The binder covers a strongly acidic patch on a YtkA-like domain-containing protein from Bacillaceae. The patch is built mostly from strands, with histidines, threonines and a few hydrophobic side chains among its aspartates and glutamates. All structures and effects described here are computed, not measured.

Target: MKIVNRKSFNTWMIILIFCLTGCAANGKETPEIVKADIKLPETLASNQEIIFKVKLTQGNDSVEDADEVTFEIWKANEKEKAVLIEASHDKNGIYKARSSLEAEGVYFIQTHVTARDMHVMPKQQFAVGNVTEDELKAAEEAGEKEKSADMSGKHH

Starting antibody Fv: VH: EVQLVESGGGLVQPGGSLKLSCAASGFLFEFIRMNWVRQAPGKGLEWVARIGLKLLSYDTYYADSVKDRFTISRDDSKNTAYLQMNNLKTEDTAVYYCARLSGGSSNPTRYWGQGTLVTVSS VL: QTVVTQEPSLTVSPGGTVTLTCGSSTGAVTTDNEVNWVQQKPGQAPRGLIGSTDLRSSGTPARFSGSLLGGKAALTLSGVQPEDEAEYYCLLNYQNLGVFGGGTKLTVL

In silico complex, binder last:
Amino acid sequence: MKIVNRKSFNTWMIILIFCLTGCAANGKETPEIVKADIKLPETLASNQEIIFKVKLTQGNDSVEDADEVTFEIWKANEKEKAVLIEASHDKNGIYKARSSLEAEGVYFIQTHVTARDMHVMPKQQFAVGNVTEDELKAAEEAGEKEKSADMSGKHH
Amino acid sequence: EVQLVESGGGLVQPGGSLKLSCAASGFLFEFIRMNWVRQAPGKGLEWVARIGLKLLSYDTYYADSVKDRFTISRDDSKNTAYLQMNNLKTEDTAVYYCARLSGGSSNPTRYWGQGTLVTVSS
Amino acid sequence: QTVVTQEPSLTVSPGGTVTLTCGSSTGAVTTDNEVNWVQQKPGQAPRGLIGSTDLRSSGTPARFSGSLLGGKAALTLSGVQPEDEAEYYCLLNYQNLGVFGGGTKLTVL
Repeated sequence: MKIVNRKSFNTWMIILIFCLTGCAANGKETPEIVKADIKLPETLASNQEIIFKVKLTQGNDSVEDADEVTFEIWKANEKEKAVLIEASHDKNGIYKARSSLEAEGVYFIQTHVTARDMHVMPKQQFAVGNVTEDELKAAEEAGEKEKSADMSGKHH
Repeated sequence: EVQLVESGGGLVQPGGSLKLSCAASGFLFEFIRMNWVRQAPGKGLEWVARIGLKLLSYDTYYADSVKDRFTISRDDSKNTAYLQMNNLKTEDTAVYYCARLSGGSSNPTRYWGQGTLVTVSS
Repeated sequence: QTVVTQEPSLTVSPGGTVTLTCGSSTGAVTTDNEVNWVQQKPGQAPRGLIGSTDLRSSGTPARFSGSLLGGKAALTLSGVQPEDEAEYYCLLNYQNLGVFGGGTKLTVL
């Protein structure tokens, strides 16, 4: 049967980094970027409890002190119906939230993270239930369109 | 270098209105939840209101003592939070602070402003 | 109405150890309450010490530690200094609503 998240290479990482660079006039080195590594179960079925996880790191450090971690989840081409789920810290920089998805299909998860004076928003595609290769391809194209729209509304 | 500066306090009669401002600098204001906290003279701290992020549709929460009379808001383009206070009562007399209070973070930028005094008196 | 209870006052000798507690009328305090500890010295604005139960804010001395103890939040000061004389408040979160305790006046003698 189709397995979850086979198209993770289709993930477009939209990282919007807000830095207070004006205060770093004498700094030689900028802090490493906070990385958010989204962890999904290998198998996802509709109408079952799903535990969404993200691991936050900065260099070799686990980031346990995030100001905000929120999962935004939507079915491909239905972003206006996205759900937002606040995550809580579990251990070792892992943040999680529980939810379920009623419909089979291709989905996106975007994690909104504020931590260490940075804001990052990695996005990843995943599948729930049986999806066709045509559906995966169509979702990849939808994700690219959404990336362009997100970028056009921010800064330079 | 993080600063929170409250303004807009003053003397007002019962039933009157005031709007407080909290100008923020030195941090990513638009991605941080903001709070108002008050302290009546000689008394302890009382949490008043919280406003969330644009992502969460600027969700708001209020203490029962101020609900339906006070409105918290924010303007992320100006890095400013506001507290509109209507139908003020003598028991609303306090120093009002804005603050970053975080449930999920020990971020070293957790700060309080210096406060602005509101006096409600006939 | 939710009440958060702290000891009204405590006294400790310099170099001593003291534990301040913060109890909830709704039951045991858990990590879901996202406990914050706040220090206020006379005539000054409050200063955050600890958030999320046990996470120190920047500039919070290592002698301050937060924990959950016996169904209450606890702030432990080990090796108390004279400048620690202050009022200490805990803040508990209840599904996005905050409730402060009445504060503990810590005297260092």

Numbering is sequential along each chain. Binder residues are marked heavy or light, and unmarked residues are the target's. Each step mutates the reference, the best design so far.

Step 1 is heavy G26L/F31Q/L56Q/S106T. Heavy F31 rests against F18, T114 and H119, and heavy L56 against L84 and E86. Heavy S106 grazes D65, while heavy G26 has no stable partner. In this mutant, predicted binding is greatly diminished. No reliable pose emerges, possibly because two hydrophobic contact residues become polar.

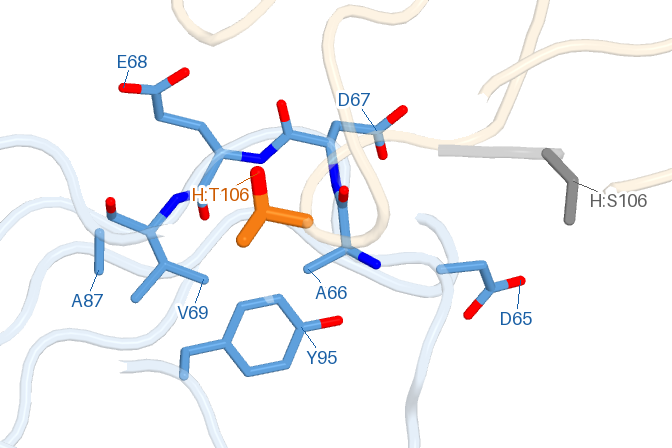
Heavy S106T on the reference pose near D65, A66 and D67, with the old side chain gray, the new one orange and target residues blue. The close-ups each come from a single predicted structure, whose polar contacts are dashed; the text follows the consensus of the predictions, so the two can differ.

Step 2 is heavy L28Y/F31Y/I32V/R33W, all in CDR-H1. Heavy L28 lies against F18, D117 and M118, near the heavy F31 site. Heavy I32 meets D67, and heavy R33 brushes D67, E68 and E86. Given these mutations, modelled binding drops sharply. The binder cannot be placed with confidence; three enlarged side chains may crowd the loop.

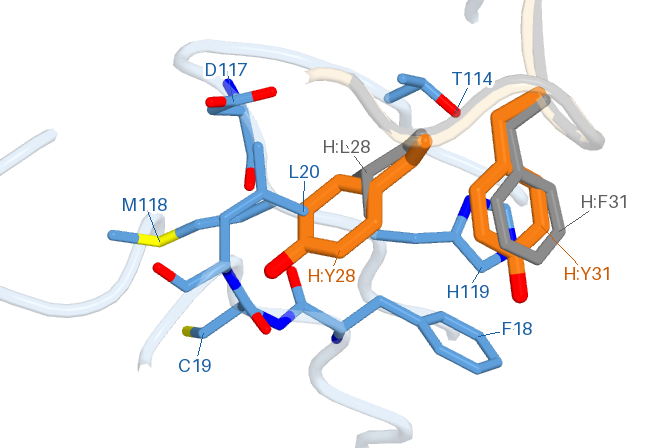
Heavy F31Y and L28Y on the reference pose, with F18, T114, D117, M118 and H119.

Step 3, heavy L28K/S105R, replaces that same leucine and a CDR-H3 serine that skims D65, A66 and D67. Carrying both, the binder is predicted to be severely impaired relative to the reference. Heavy K28 only grazes D117, M118 and H119, and heavy R105 sits loosely by E86, A87 and S88. Neither forms a salt bridge, so the added charge apparently cannot repay the lost packing.

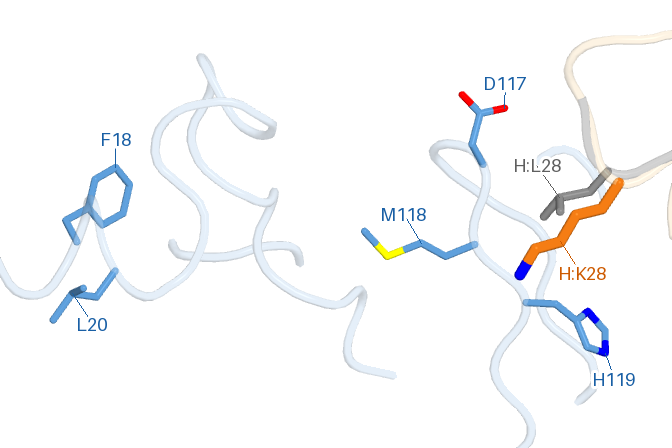
Heavy L28K with F18, L20, D117, M118 and H119.

Step 4 is heavy I32A/G104V. The isoleucine leans on D67, and the CDR-H3 glycine just reaches D65. The pair is estimated to diminish binding greatly. With no dependable pose, lost packing and a constrained CDR-H3 backbone are both possible causes.

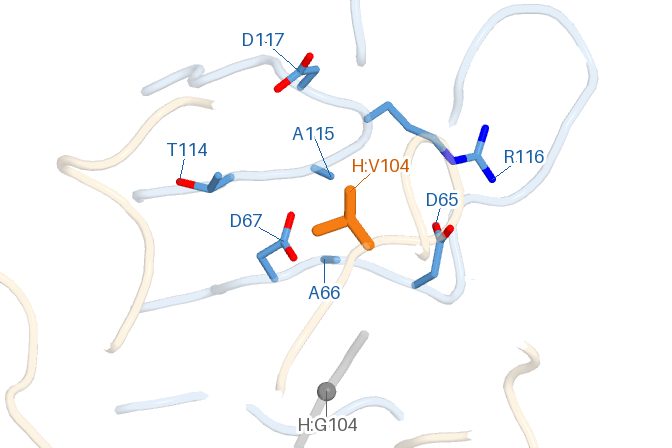
Heavy G104V on the reference pose, with D65, A66, D67 and T114.

Step 5 is heavy F27L/R100K/S106A. Heavy R100 in CDR-H3 forms a salt bridge with D67, heavy F27 brushes L20 and D117, and heavy S106 brushes D65. Against the reference, the variant is predicted to be much weaker. Its placement is uncertain. Lysine keeps the charge but may lack the reach and hydrogen-bonding geometry of arginine, though the other mutations could also contribute.

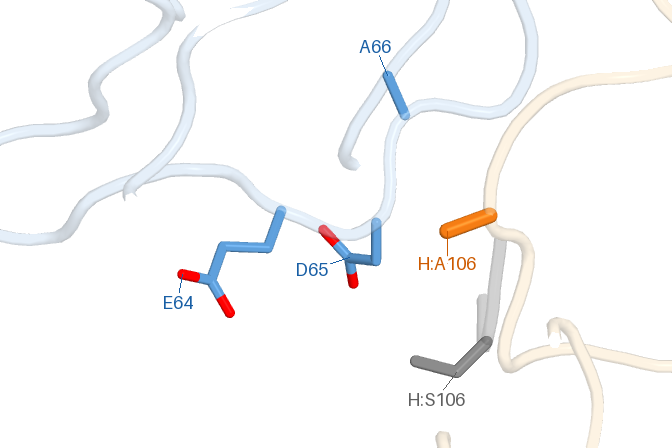
Heavy S106A on the reference pose, with E64, D65 and A66.

Step 6 is heavy G52R/G104I/S106A. Heavy G52 in CDR-H2 has no lasting contact, and the other two residues graze D65. The computed result is a gain in binding over the reference, and all three mutations are carried forward. Heavy R52 forms a salt bridge with E86, heavy I104 meets Y95, and heavy A106 has no steady partner. The backbones of heavy F31 and heavy R33 gain hydrogen bonds to T114 and E68, respectively, and heavy D59 no longer sits near the like-charged E86. Better charge pairing and added packing probably both help.

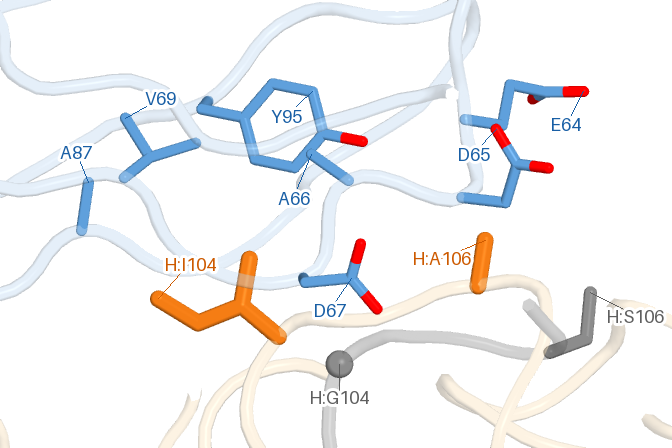
Heavy G104I and S106A with D65, A66, V69 and Y95.

Step 7 is heavy R33D/L53Y/L56F/N107S. Heavy R33 now forms salt bridges with E68 and E86. In CDR-H2, heavy L53 lies against E68 and heavy L56 against E86, while heavy N107 in CDR-H3 has no stable contact. The mutant's expected binding is greatly diminished. No credible pose is found. An aspartate facing two glutamates is the likeliest problem, as it would turn attraction into repulsion.

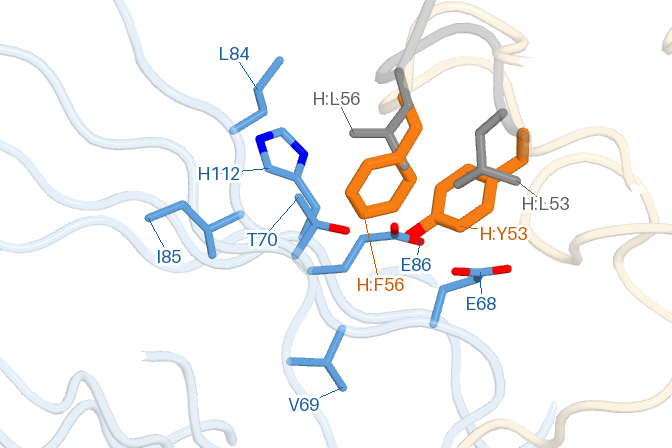
Heavy L56F and L53Y on the reference pose, with E68, T70, L84 and E86.

Step 8, heavy L53Y/L56Y, changes only the two leucines that touch E68 and E86. With these tyrosines, predicted binding rises, and the variant becomes the reference. Heavy Y53 spans E68 and H119, while heavy Y56 lies against T70 and L84 and hydrogen bonds to T70. Heavy R52 gains a salt bridge to E68, although it and heavy R33 lose some packing. Tyrosine seems to suit this partly polar surface by offering both a broad ring and a hydroxyl. Heavy L53Y alone is therefore unlikely to explain step 7.

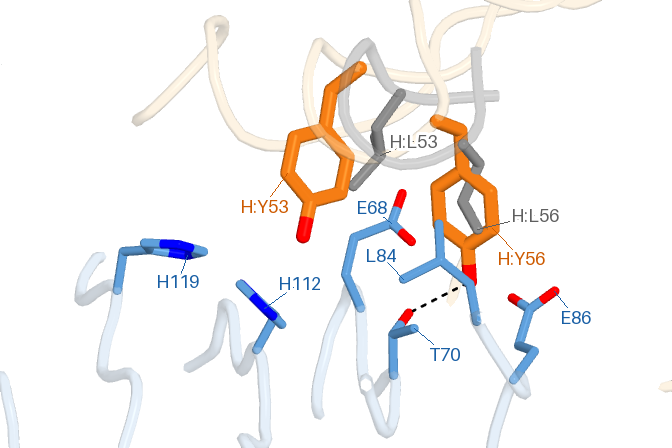
Heavy L56Y and L53Y with E68, T70, L84 and H119.

Step 9 is heavy R33S/S102Y/T109A. The arginine pairs with E68 and E86, whereas neither CDR-H3 residue has a regular partner. Carrying these mutations, the binder is heavily impaired in modelled binding. Its pose is unresolved. Losing the salt bridges is a plausible cause, and the bulk of heavy Y102 may add to it.

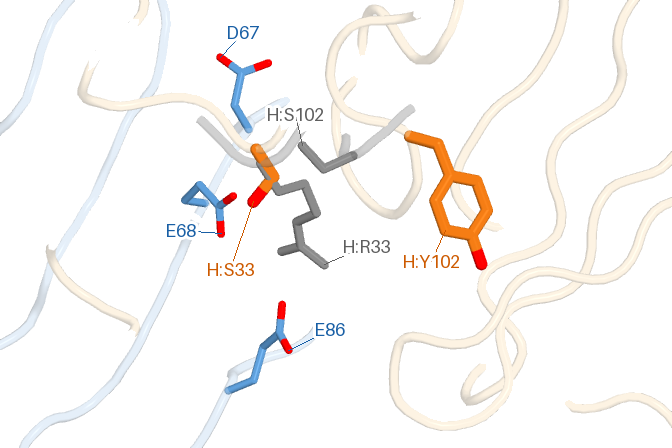
Heavy R33S and S102Y on the reference pose, with D67, E68 and E86.

Step 10, heavy R33S/Y56F, replaces the same arginine along with the tyrosine at T70 and L84. The calculation estimates that this cuts binding steeply. No trustworthy pose results. Both mutations remove groups that make polar contacts, and their effects cannot be separated.

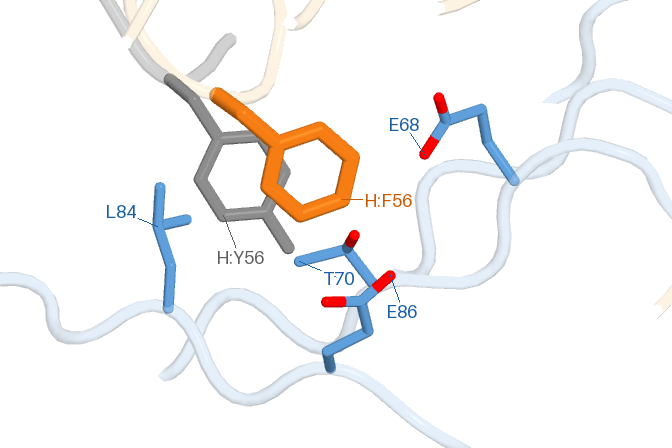
Heavy Y56F on the reference pose, with E68, T70, L84 and E86.

Step 11 is heavy L101I/S102T/N107A/P108G, at CDR-H3 positions that lack stable target contacts. Compared with the reference, the variant is predicted to be stronger, and all four mutations are kept. Heavy A107 settles against D65 and heavy T102 grazes A66 and D67, while the other two remain unengaged. Heavy I104 gains contact with E68 and V69 and a backbone-to-backbone hydrogen bond with H89. The benefit may be largely indirect, with the loop seating differently, perhaps helped by exchanging rigid proline for flexible glycine.

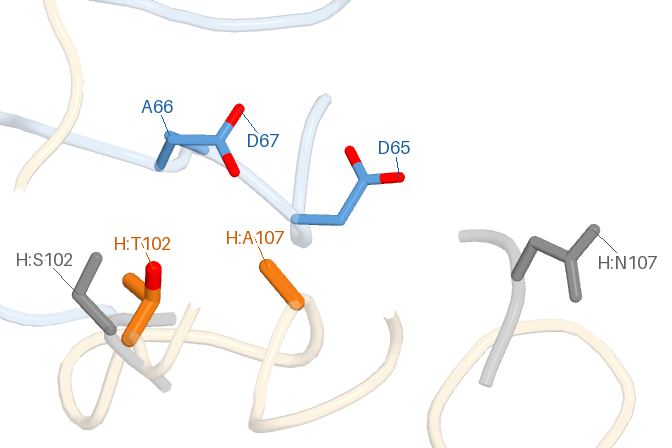
Heavy N107A and S102T with D65, A66 and D67, the old binder laid onto the new pose.

Step 12 combines heavy Y53I/T102Q/S105I with light L55I. Heavy Y53 touches E68 and H119, heavy T102 skims A66 and D67, and light L55 rests on H89. Heavy S105 fits against D65 and Y95 and hydrogen bonds to the A66 backbone. The result for predicted binding is a large loss relative to the reference. The pose shifts: heavy I53 misses H119, heavy I105 disengages, and the CDR-H1 backbone bonds to T114 and E68 disappear. Heavy Q102 merely brushes D67, and light I55 touches E64 and H89. Isoleucine probably substitutes poorly for the small polar serine or the longer tyrosine.

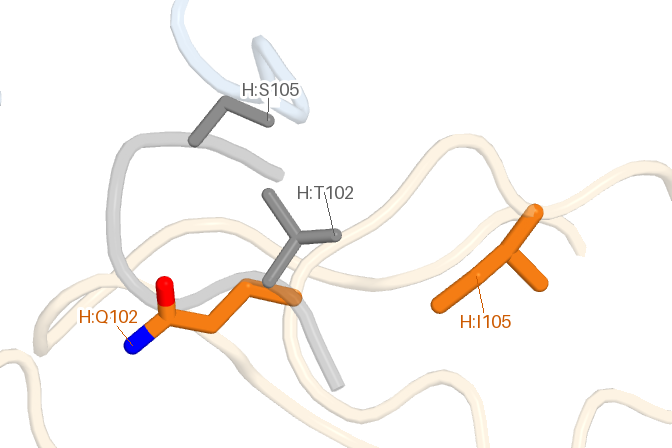
Heavy S105I and T102Q, the old binder laid onto the new pose.

Step 13 is heavy R33S/Y56L/R110K. Heavy R33 pairs with E68 and E86, heavy Y56 engages T70 and L84, and heavy R110 has no steady contact. For this mutant, computed binding is much diminished. Heavy S33 still hydrogen bonds to E68 but cannot form salt bridges, and heavy L56 touches E86 instead of T70 and L84. Heavy R52 also loses its bridge to E68. A neutral hydrogen bond seems insufficient to hold this charged network together, although the lost tyrosine may matter too.

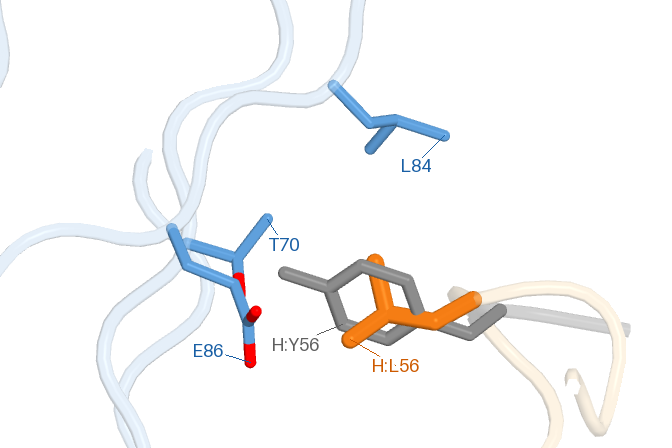
Heavy Y56L with T70, L84 and E86.

Step 14 is heavy F27D/I32N/I104R. Heavy F27 grazes D117, and heavy I32 lies against D67 and T114. Heavy I104 nestles among E68, V69, E86 and S88, its backbone bonded to H89. Given these mutations, expected binding falls sharply. The binder shifts, with heavy D27 out of contact, heavy N32 only brushing its partners, and heavy R104 retaining just E86. Heavy S105 gains a bond to the V69 backbone but leaves D65. Even among acidic residues, the isoleucine sites appear to need nonpolar shape more than polarity.

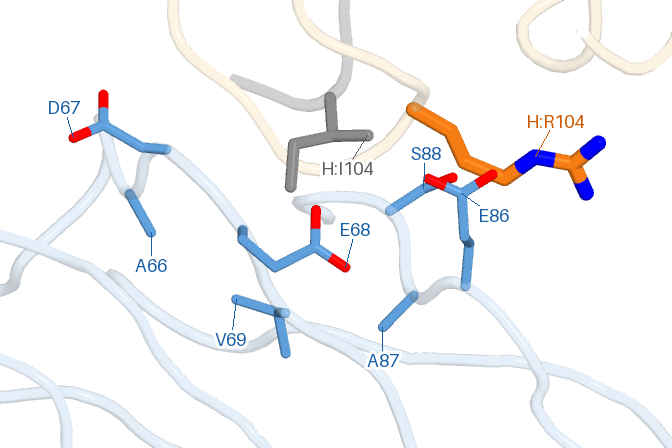
Heavy I104R with E68, V69, E86 and S88.

The best design is the one from step 11, predicted to bind far better than the start. It carries heavy G52R/L53Y/L56Y/L101I/S102T/G104I/S106A/N107A/P108G.

Final sequence: VH: EVQLVESGGGLVQPGGSLKLSCAASGFLFEFIRMNWVRQAPGKGLEWVARIRYKLYSYDTYYADSVKDRFTISRDDSKNTAYLQMNNLKTEDTAVYYCARITGISAAGTRYWGQGTLVTVSS VL: QTVVTQEPSLTVSPGGTVTLTCGSSTGAVTTDNEVNWVQQKPGQAPRGLIGSTDLRSSGTPARFSGSLLGGKAALTLSGVQPEDEAEYYCLLNYQNLGVFGGGTKLTVL

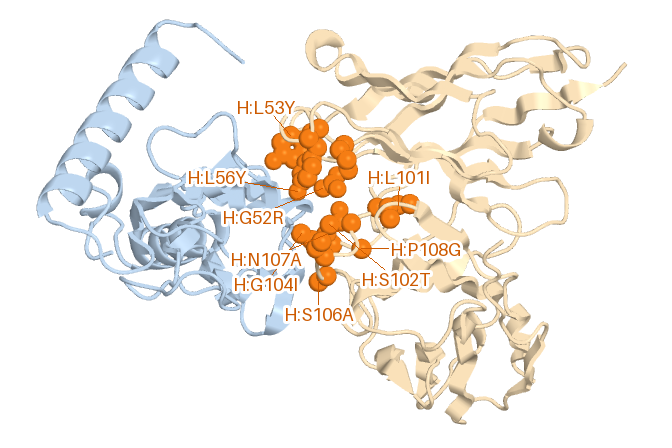
The final complex, with the target pale blue, the binder pale orange and side chains that differ from the start as orange spheres.

For this target, the predictions favor arginines placed to meet specific carboxylates: heavy R33 and heavy R52 at E68 and E86, and heavy R100 at D67. Around them they favor hydrophobic side chains at heavy L28, F31, I32, L55 and I104, and tyrosines at heavy 53 and 56 to reach H119 and T70. Small residues at heavy 105 to 107 appear to let CDR-H3 lie close to E64, D65 and A66. The predictions disfavor replacing heavy R33, making the hydrophobic contact residues polar, and adding positive charge that finds no salt-bridge partner. Because every step changes several residues, these preferences for individual positions remain inferences.